The starting design was a 65-residue minibinder that met its target, an ABC transporter substrate-binding protein from Actinomycetes, with its second and third helices and the loop between them.

Target sequence: MPLPKPIERTGALAAALGADLKSAKVTAAKARFDKASETLRAAAKARPGLKVLAASASPDLFYASSPNKNTDLIYFKELGVELIVPEKPSQDGYFEELSWENAGKYKADVIMLDTRTQALQPKDLGSKPSWKDLPAVKAGQVVAWQPEPRFSYEGCAPIIESLAQTIQSAKKTG

Starting design: SEKLRKILRDKKIREALKLFFEDQSERLERMINNPPPIDKKDLIEVLEELVEVFKLLFKKLLKEE

The binder's Ile13, Phe20, Val53 and Leu56 covered a helical target patch around Leu13 and Leu17. Its Arg27 and Arg30 reached target Glu148, while its loop lay near target Tyr94, Phe95 and Arg116. All structures here were modelled, and every binding outcome is a computed prediction, not a measurement.

Compared with the starting design, the binder carrying Glu49Ala + Lys60Met showed a predicted loss of affinity. In the third helix, Glu49 had rested against target Arg150, and alanine made no lasting contact. Met60 touched target Leu17 as lysine had. The lost Arg150 contact was a plausible cause, though neither swap was tested alone.

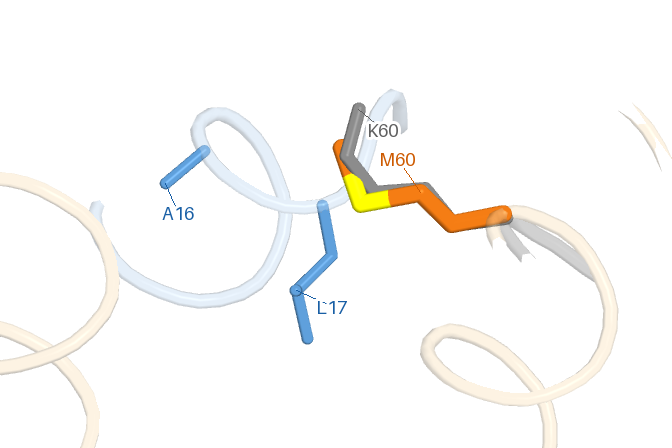
Lys60Met beside target Ala16 and Leu17, with the old side chain in gray, the new one in orange and target residues in blue. Dashes in these pictures mark polar contacts in a single prediction; the discussion ignores those that don't recur across predictions.

Predicted affinity for Phe20Gln + Glu29Ser + Met31Gln was severely compromised, and the binder could not be placed reliably. In the second helix, Phe20 had covered target Thr10 and Leu13, Met31 had touched Glu148, and Glu29 had only grazed Tyr94. Losing an aromatic ring from a nonpolar patch may have mattered, but the swaps could not be separated.

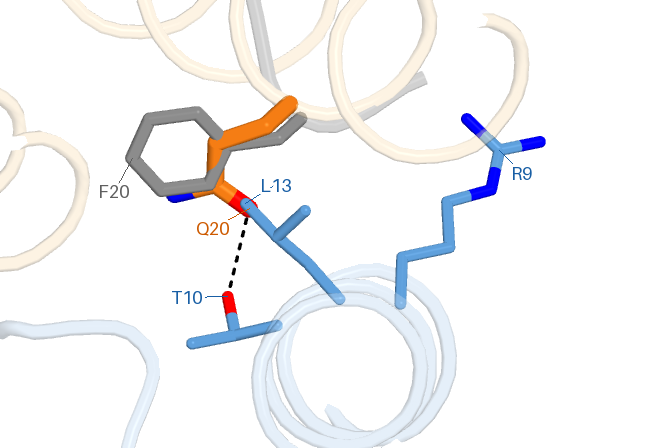
Phe20Gln with target Arg9, Thr10 and Leu13.

The predicted outcome for Glu45Val, against the starting design, was a gain. This third-helix glutamate had scarcely reached target Arg150, whereas valine settled against it, probably suiting the hydrocarbon stretch of the arginine. Binder Arg27 also gained a salt bridge to target Glu148. This design became the current lead.

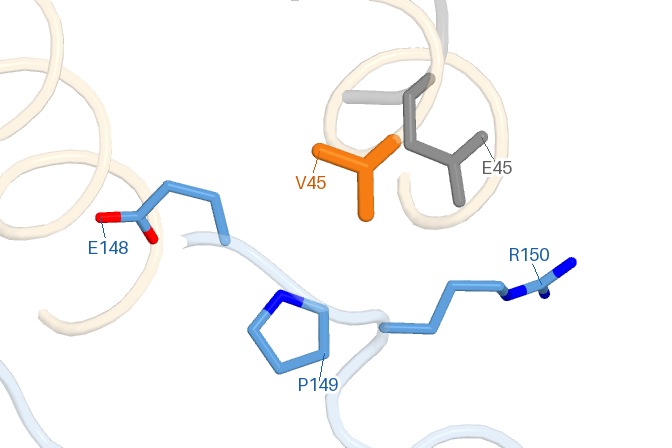
Glu45Val with target Glu148, Pro149 and Arg150.

Relative to the current lead, Arg30Ser showed a large loss of predicted affinity. Serine stayed against target Tyr94 and hydrogen-bonded to Glu148, but gave up the arginine's salt bridge to Glu148 and its contact with Asn70. Binder Arg27 lost hold of Glu148 too, suggesting that Arg30 helped seat this part of the second helix.

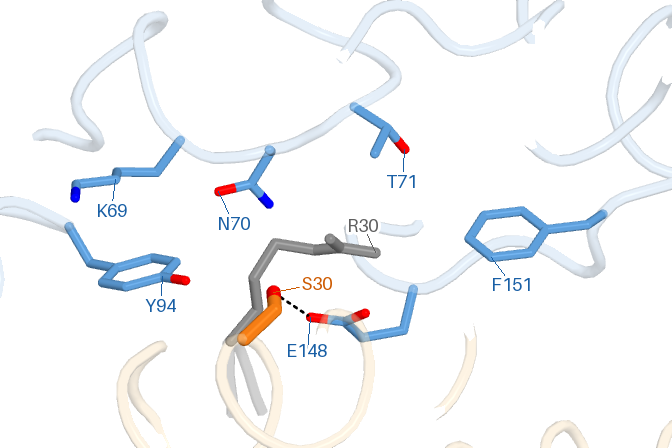
Arg30Ser with target Lys69, Asn70, Thr71, Tyr94, Glu148 and Phe151.

Predicted affinity improved with Lys41Asp + Val53Ile, both in the third helix. Lys41 had only brushed target Thr117, while aspartate hydrogen-bonded to its side chain and backbone and lay against Arg116, where a negative charge should be more welcome. Ile53 kept valine's contact with target Leu13. Both swaps were carried forward.

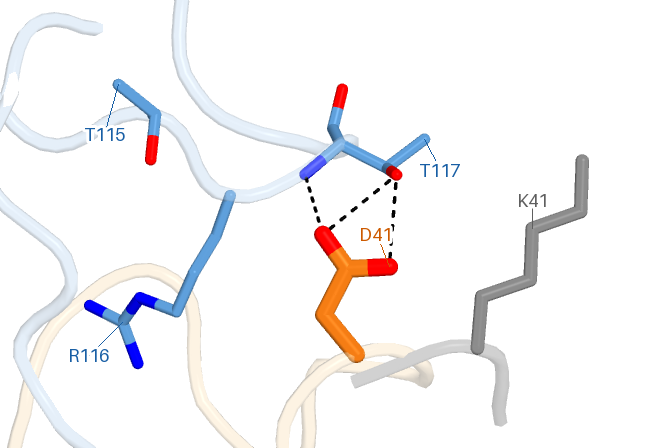
Lys41Asp with target Thr115, Arg116 and Thr117.

The modelled outcome for Asn33His + Pro36Phe + Glu49Gln was a gain over the current lead. His33, ending the second helix, kept the contact with target Tyr94 and added a hydrogen bond to Asp92. In the loop, proline had touched only target Gln118, but Phe36 also spread over Ser56, Ser58 and Ala119. Gln49 gave up a salt bridge to target Arg150 yet stayed against it and kept a hydrogen bond to the Phe151 backbone. The broader coverage may explain the gain, and all three swaps entered the current lead.

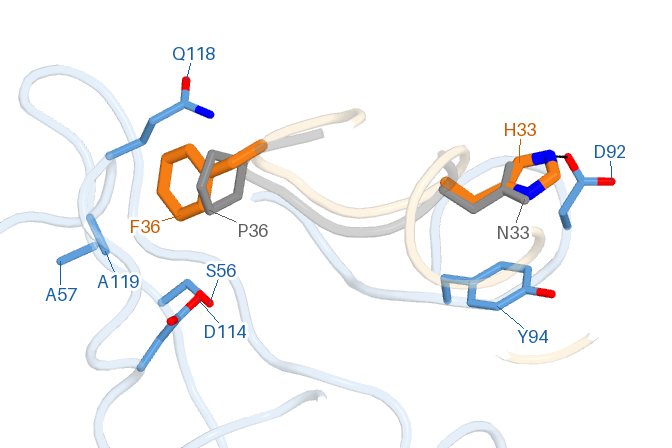
Pro36Phe and Asn33His with target Ser56, Ala57, Asp92, Tyr94, Asp114, Gln118 and Ala119.

Against the current lead, Glu48Met + Leu57Ile showed essentially no change in predicted affinity. Met48 traded a salt bridge with target Arg150 for nonpolar contact, and Ile57 met target Leu17 as leucine had. Neither third-helix swap was kept.

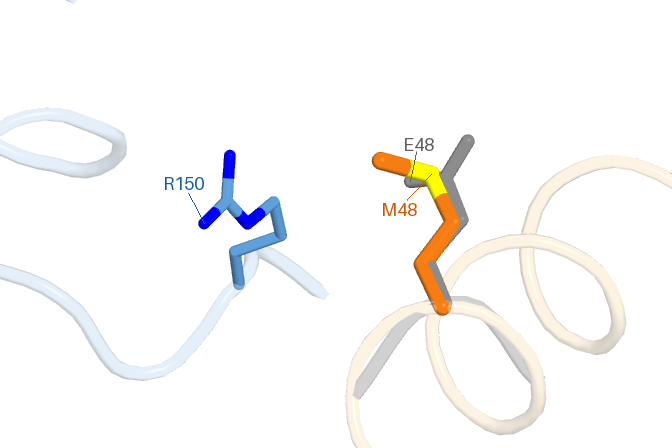
Glu48Met with target Arg150.

Predicted affinity was compromised by Arg27Met + Leu61Ala. Methionine still lay against target Glu148 and Phe151, but lacked the arginine's salt bridge to Glu148 and hydrogen bond to the Pro149 backbone. Binder position 61 had no stable target contact either way, which pointed toward Arg27, although an effect on the binder's fold remained possible.

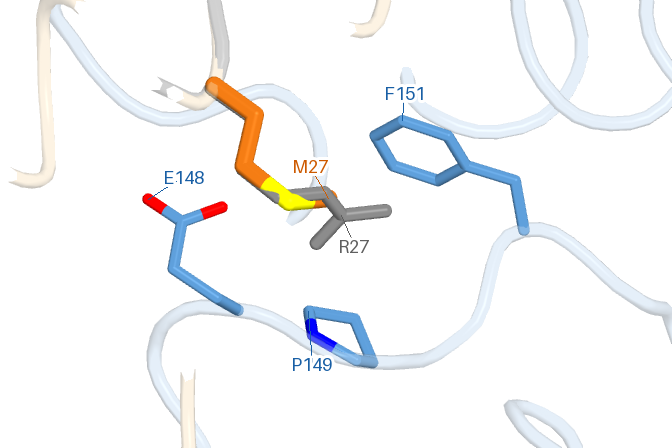
Arg27Met with target Glu148, Pro149 and Phe151.

The computed outcome for Arg30Gln + Val45Ile was a large loss. Gln30 hydrogen-bonded to target Glu148 and the backbones of Thr71 and Pro147, but the salt bridges from both binder Arg30 and Arg27 to Glu148 disappeared. Ile45 kept valine's contact with target Arg150. As with serine, neutral hydrogen bonds seemed a poor substitute for Arg30's charge.

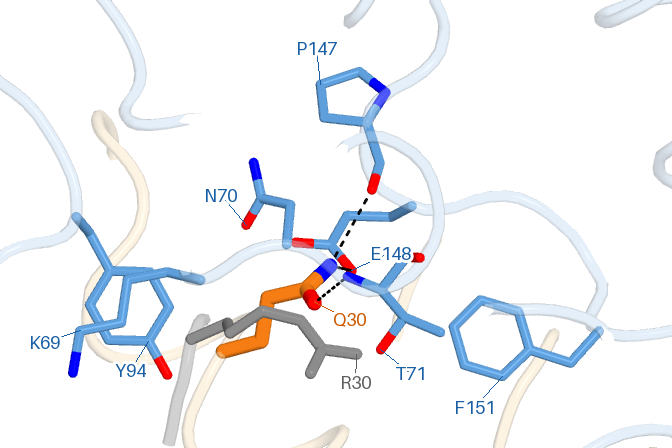
Arg30Gln with target Lys69, Asn70, Thr71, Tyr94, Pro147, Glu148 and Phe151.

Compared with the current lead, Arg27Met + Asp42Ser showed a steep loss of predicted affinity. Met27 again lacked the polar links to target Glu148 and Pro149. In the third helix, Ser42 exchanged a salt bridge with target Arg116 for hydrogen bonds to Gln146 and Glu148, so two neighbouring charge pairs went at once.

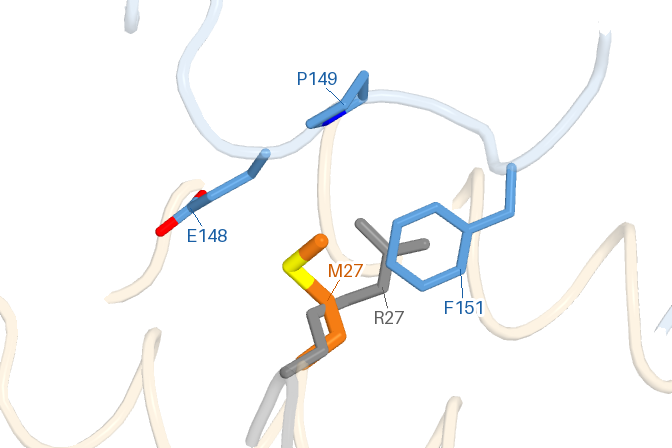
Arg27Met with target Glu148, Pro149 and Phe151.

Predicted affinity for Ile13Val + Asn34Gly + Ile38Tyr was essentially unaltered. Val13 kept target Ala16 but no longer reached Leu17. In the loop, Gly34 lost asparagine's hydrogen bond to target Arg116, and Tyr38 merely skimmed Gln118 where isoleucine had made no lasting contact. Binder Phe36 newly reached target Tyr63, perhaps offsetting the losses. The current lead stood.

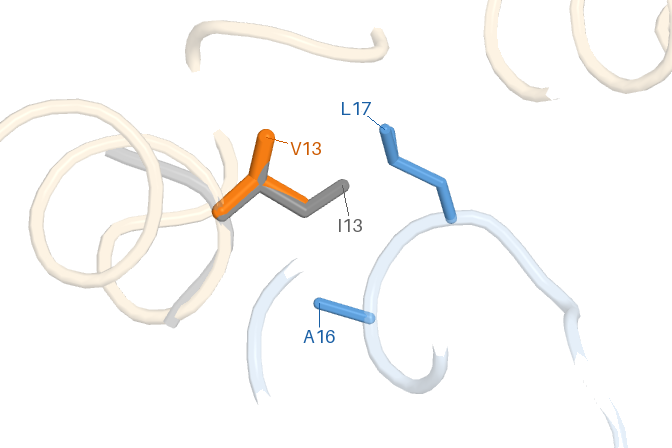
Ile13Val with target Ala16 and Leu17.

The predicted outcome for Arg27Lys + Pro35Met + Asp42Ala was a large loss. Lys27 retained the links to target Pro149 and Phe151 but, despite its charge, did not pair with Glu148. Ala42 lost the salt bridge to target Arg116, while Met35 kept proline's contacts with Tyr63 and Phe95 and added Ser56. Arginine's particular shape may have mattered, though no swap was isolated.

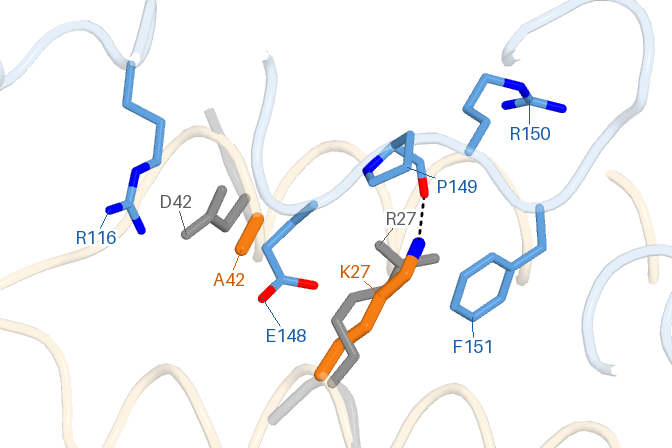
Arg27Lys and Asp42Ala with target Arg116, Glu148, Pro149, Arg150 and Phe151.

Relative to the current lead, Asp42Ser alone showed no real change in predicted affinity and was not kept. Its salt bridge to target Arg116 vanished, but binder Asp39 formed one instead. This suggested that the earlier loss with Arg27Met + Asp42Ser depended on removing Arg27, possibly compounded by the serine.

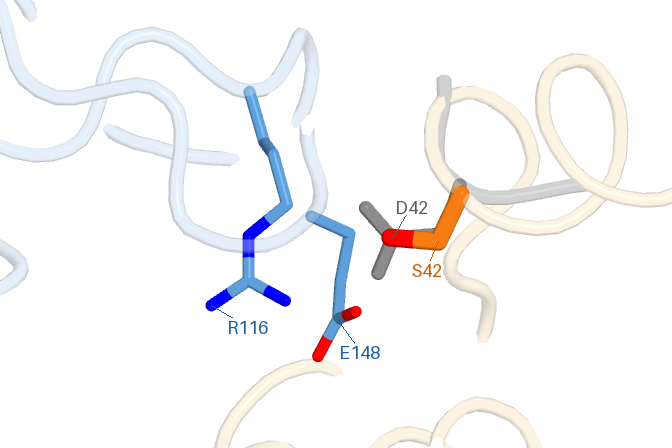
Asp42Ser with target Arg116 and Glu148.

Modelled affinity for Leu57Ile was about unaltered. Both side chains rested against target Leu17, which apparently accepted either branching pattern. Leucine stayed.

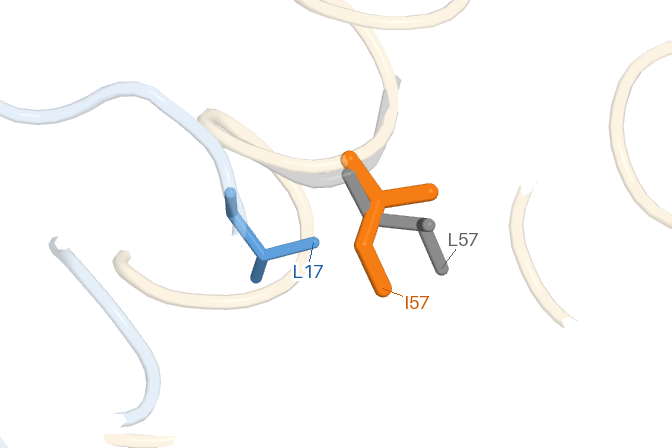
Leu57Ile with target Leu17.

The predicted outcome for Arg30Trp + His33Asn + Asp41Gly was a heavy loss against the current lead. Tryptophan touched more of the target, including Lys69, Arg116 and Pro147, but could not form a salt bridge with Glu148. Asn33 lost target Asp92, and Gly41 lost the hydrogen bonds to Thr117. Added bulk did not appear to repay these polar losses, whose separate costs were unknown.

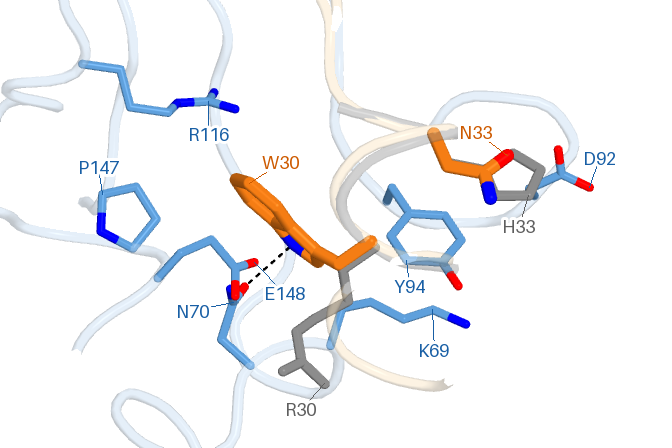
Arg30Trp and His33Asn with target Lys69, Asn70, Asp92, Tyr94, Arg116, Pro147 and Glu148.

Compared with the current lead, Glu52Asp showed no appreciable change in predicted affinity and was set aside. The third-helix glutamate had hardly met target Arg150, and aspartate formed a salt bridge with it. Binder Glu48 already paired with that arginine, so another acid may have had little to add.

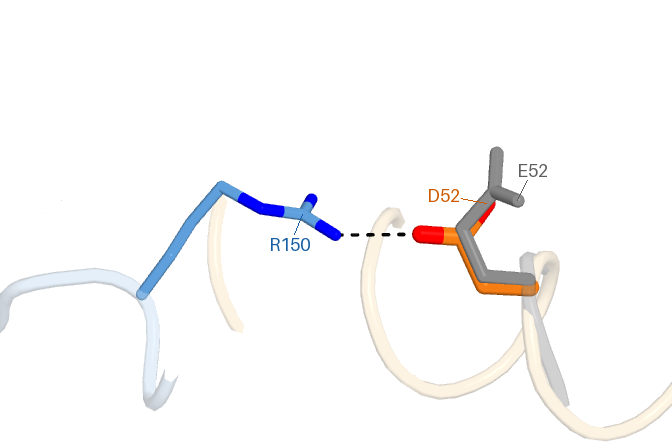
Glu52Asp with target Arg150.

Predicted affinity for Glu48Trp was essentially unaltered, and the current lead remained. Tryptophan lay against target Arg150 in place of the salt bridge, much as methionine had, suggesting that either kind of contact served here.

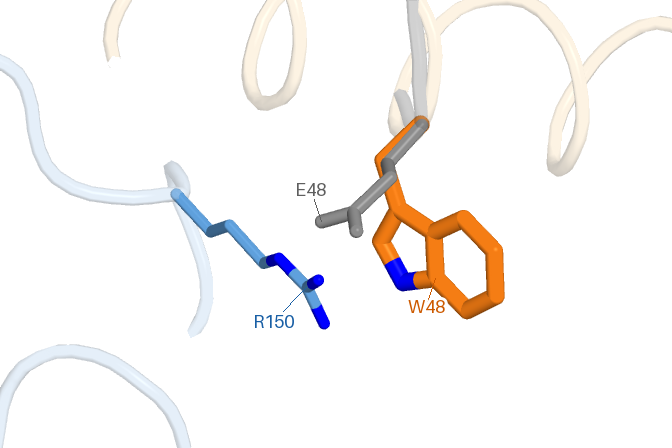
Glu48Trp with target Arg150.

The best design overall therefore carried Asn33His + Pro36Phe + Lys41Asp + Glu45Val + Glu49Gln + Val53Ile. Its predicted binding was far better than the starting design's, with a confidently modelled interface.

Final design: SEKLRKILRDKKIREALKLFFEDQSERLERMIHNPFPIDKDDLIVVLEQLVEIFKLLFKKLLKEE

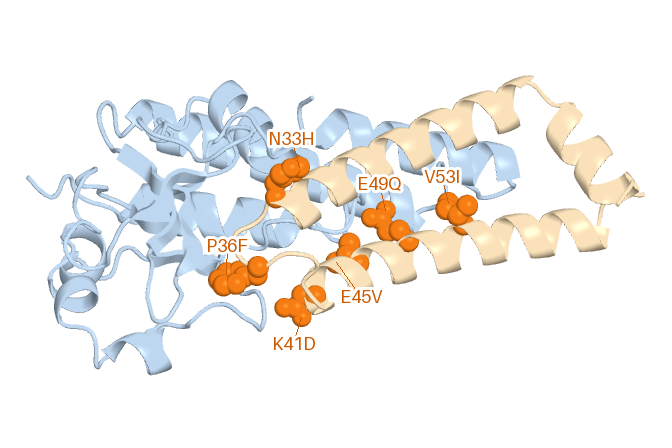
The final complex, with the target in pale blue, the binder in pale orange and side chains that differ from the start as orange spheres.

Above all, the predictions favored arginines at binder positions 27 and 30, both paired with target Glu148. Every design replacing either fared worse, although only Arg30Ser was tested alone. They also favored Val45 against target Arg150 and, as parts of combined swaps, Asp41 beside Arg116 and Thr117, His33 at Asp92 and Tyr94, and Phe36 across Ser56, Ser58, Gln118 and Ala119. The target's Leu13 and Leu17 patch appeared to want nonpolar cover, supplied by binder residues including Phe20, Ile53 and Leu56.

Binder positions 42, 48, 52 and 57 tolerated the single swaps tried, and extra charge or bulk at target Arg150 from positions 48 and 52 brought no predicted gain. The changes to avoid were replacing either arginine and, on less direct evidence, making position 20 polar or trimming positions 41 and 49 until they no longer reached the target.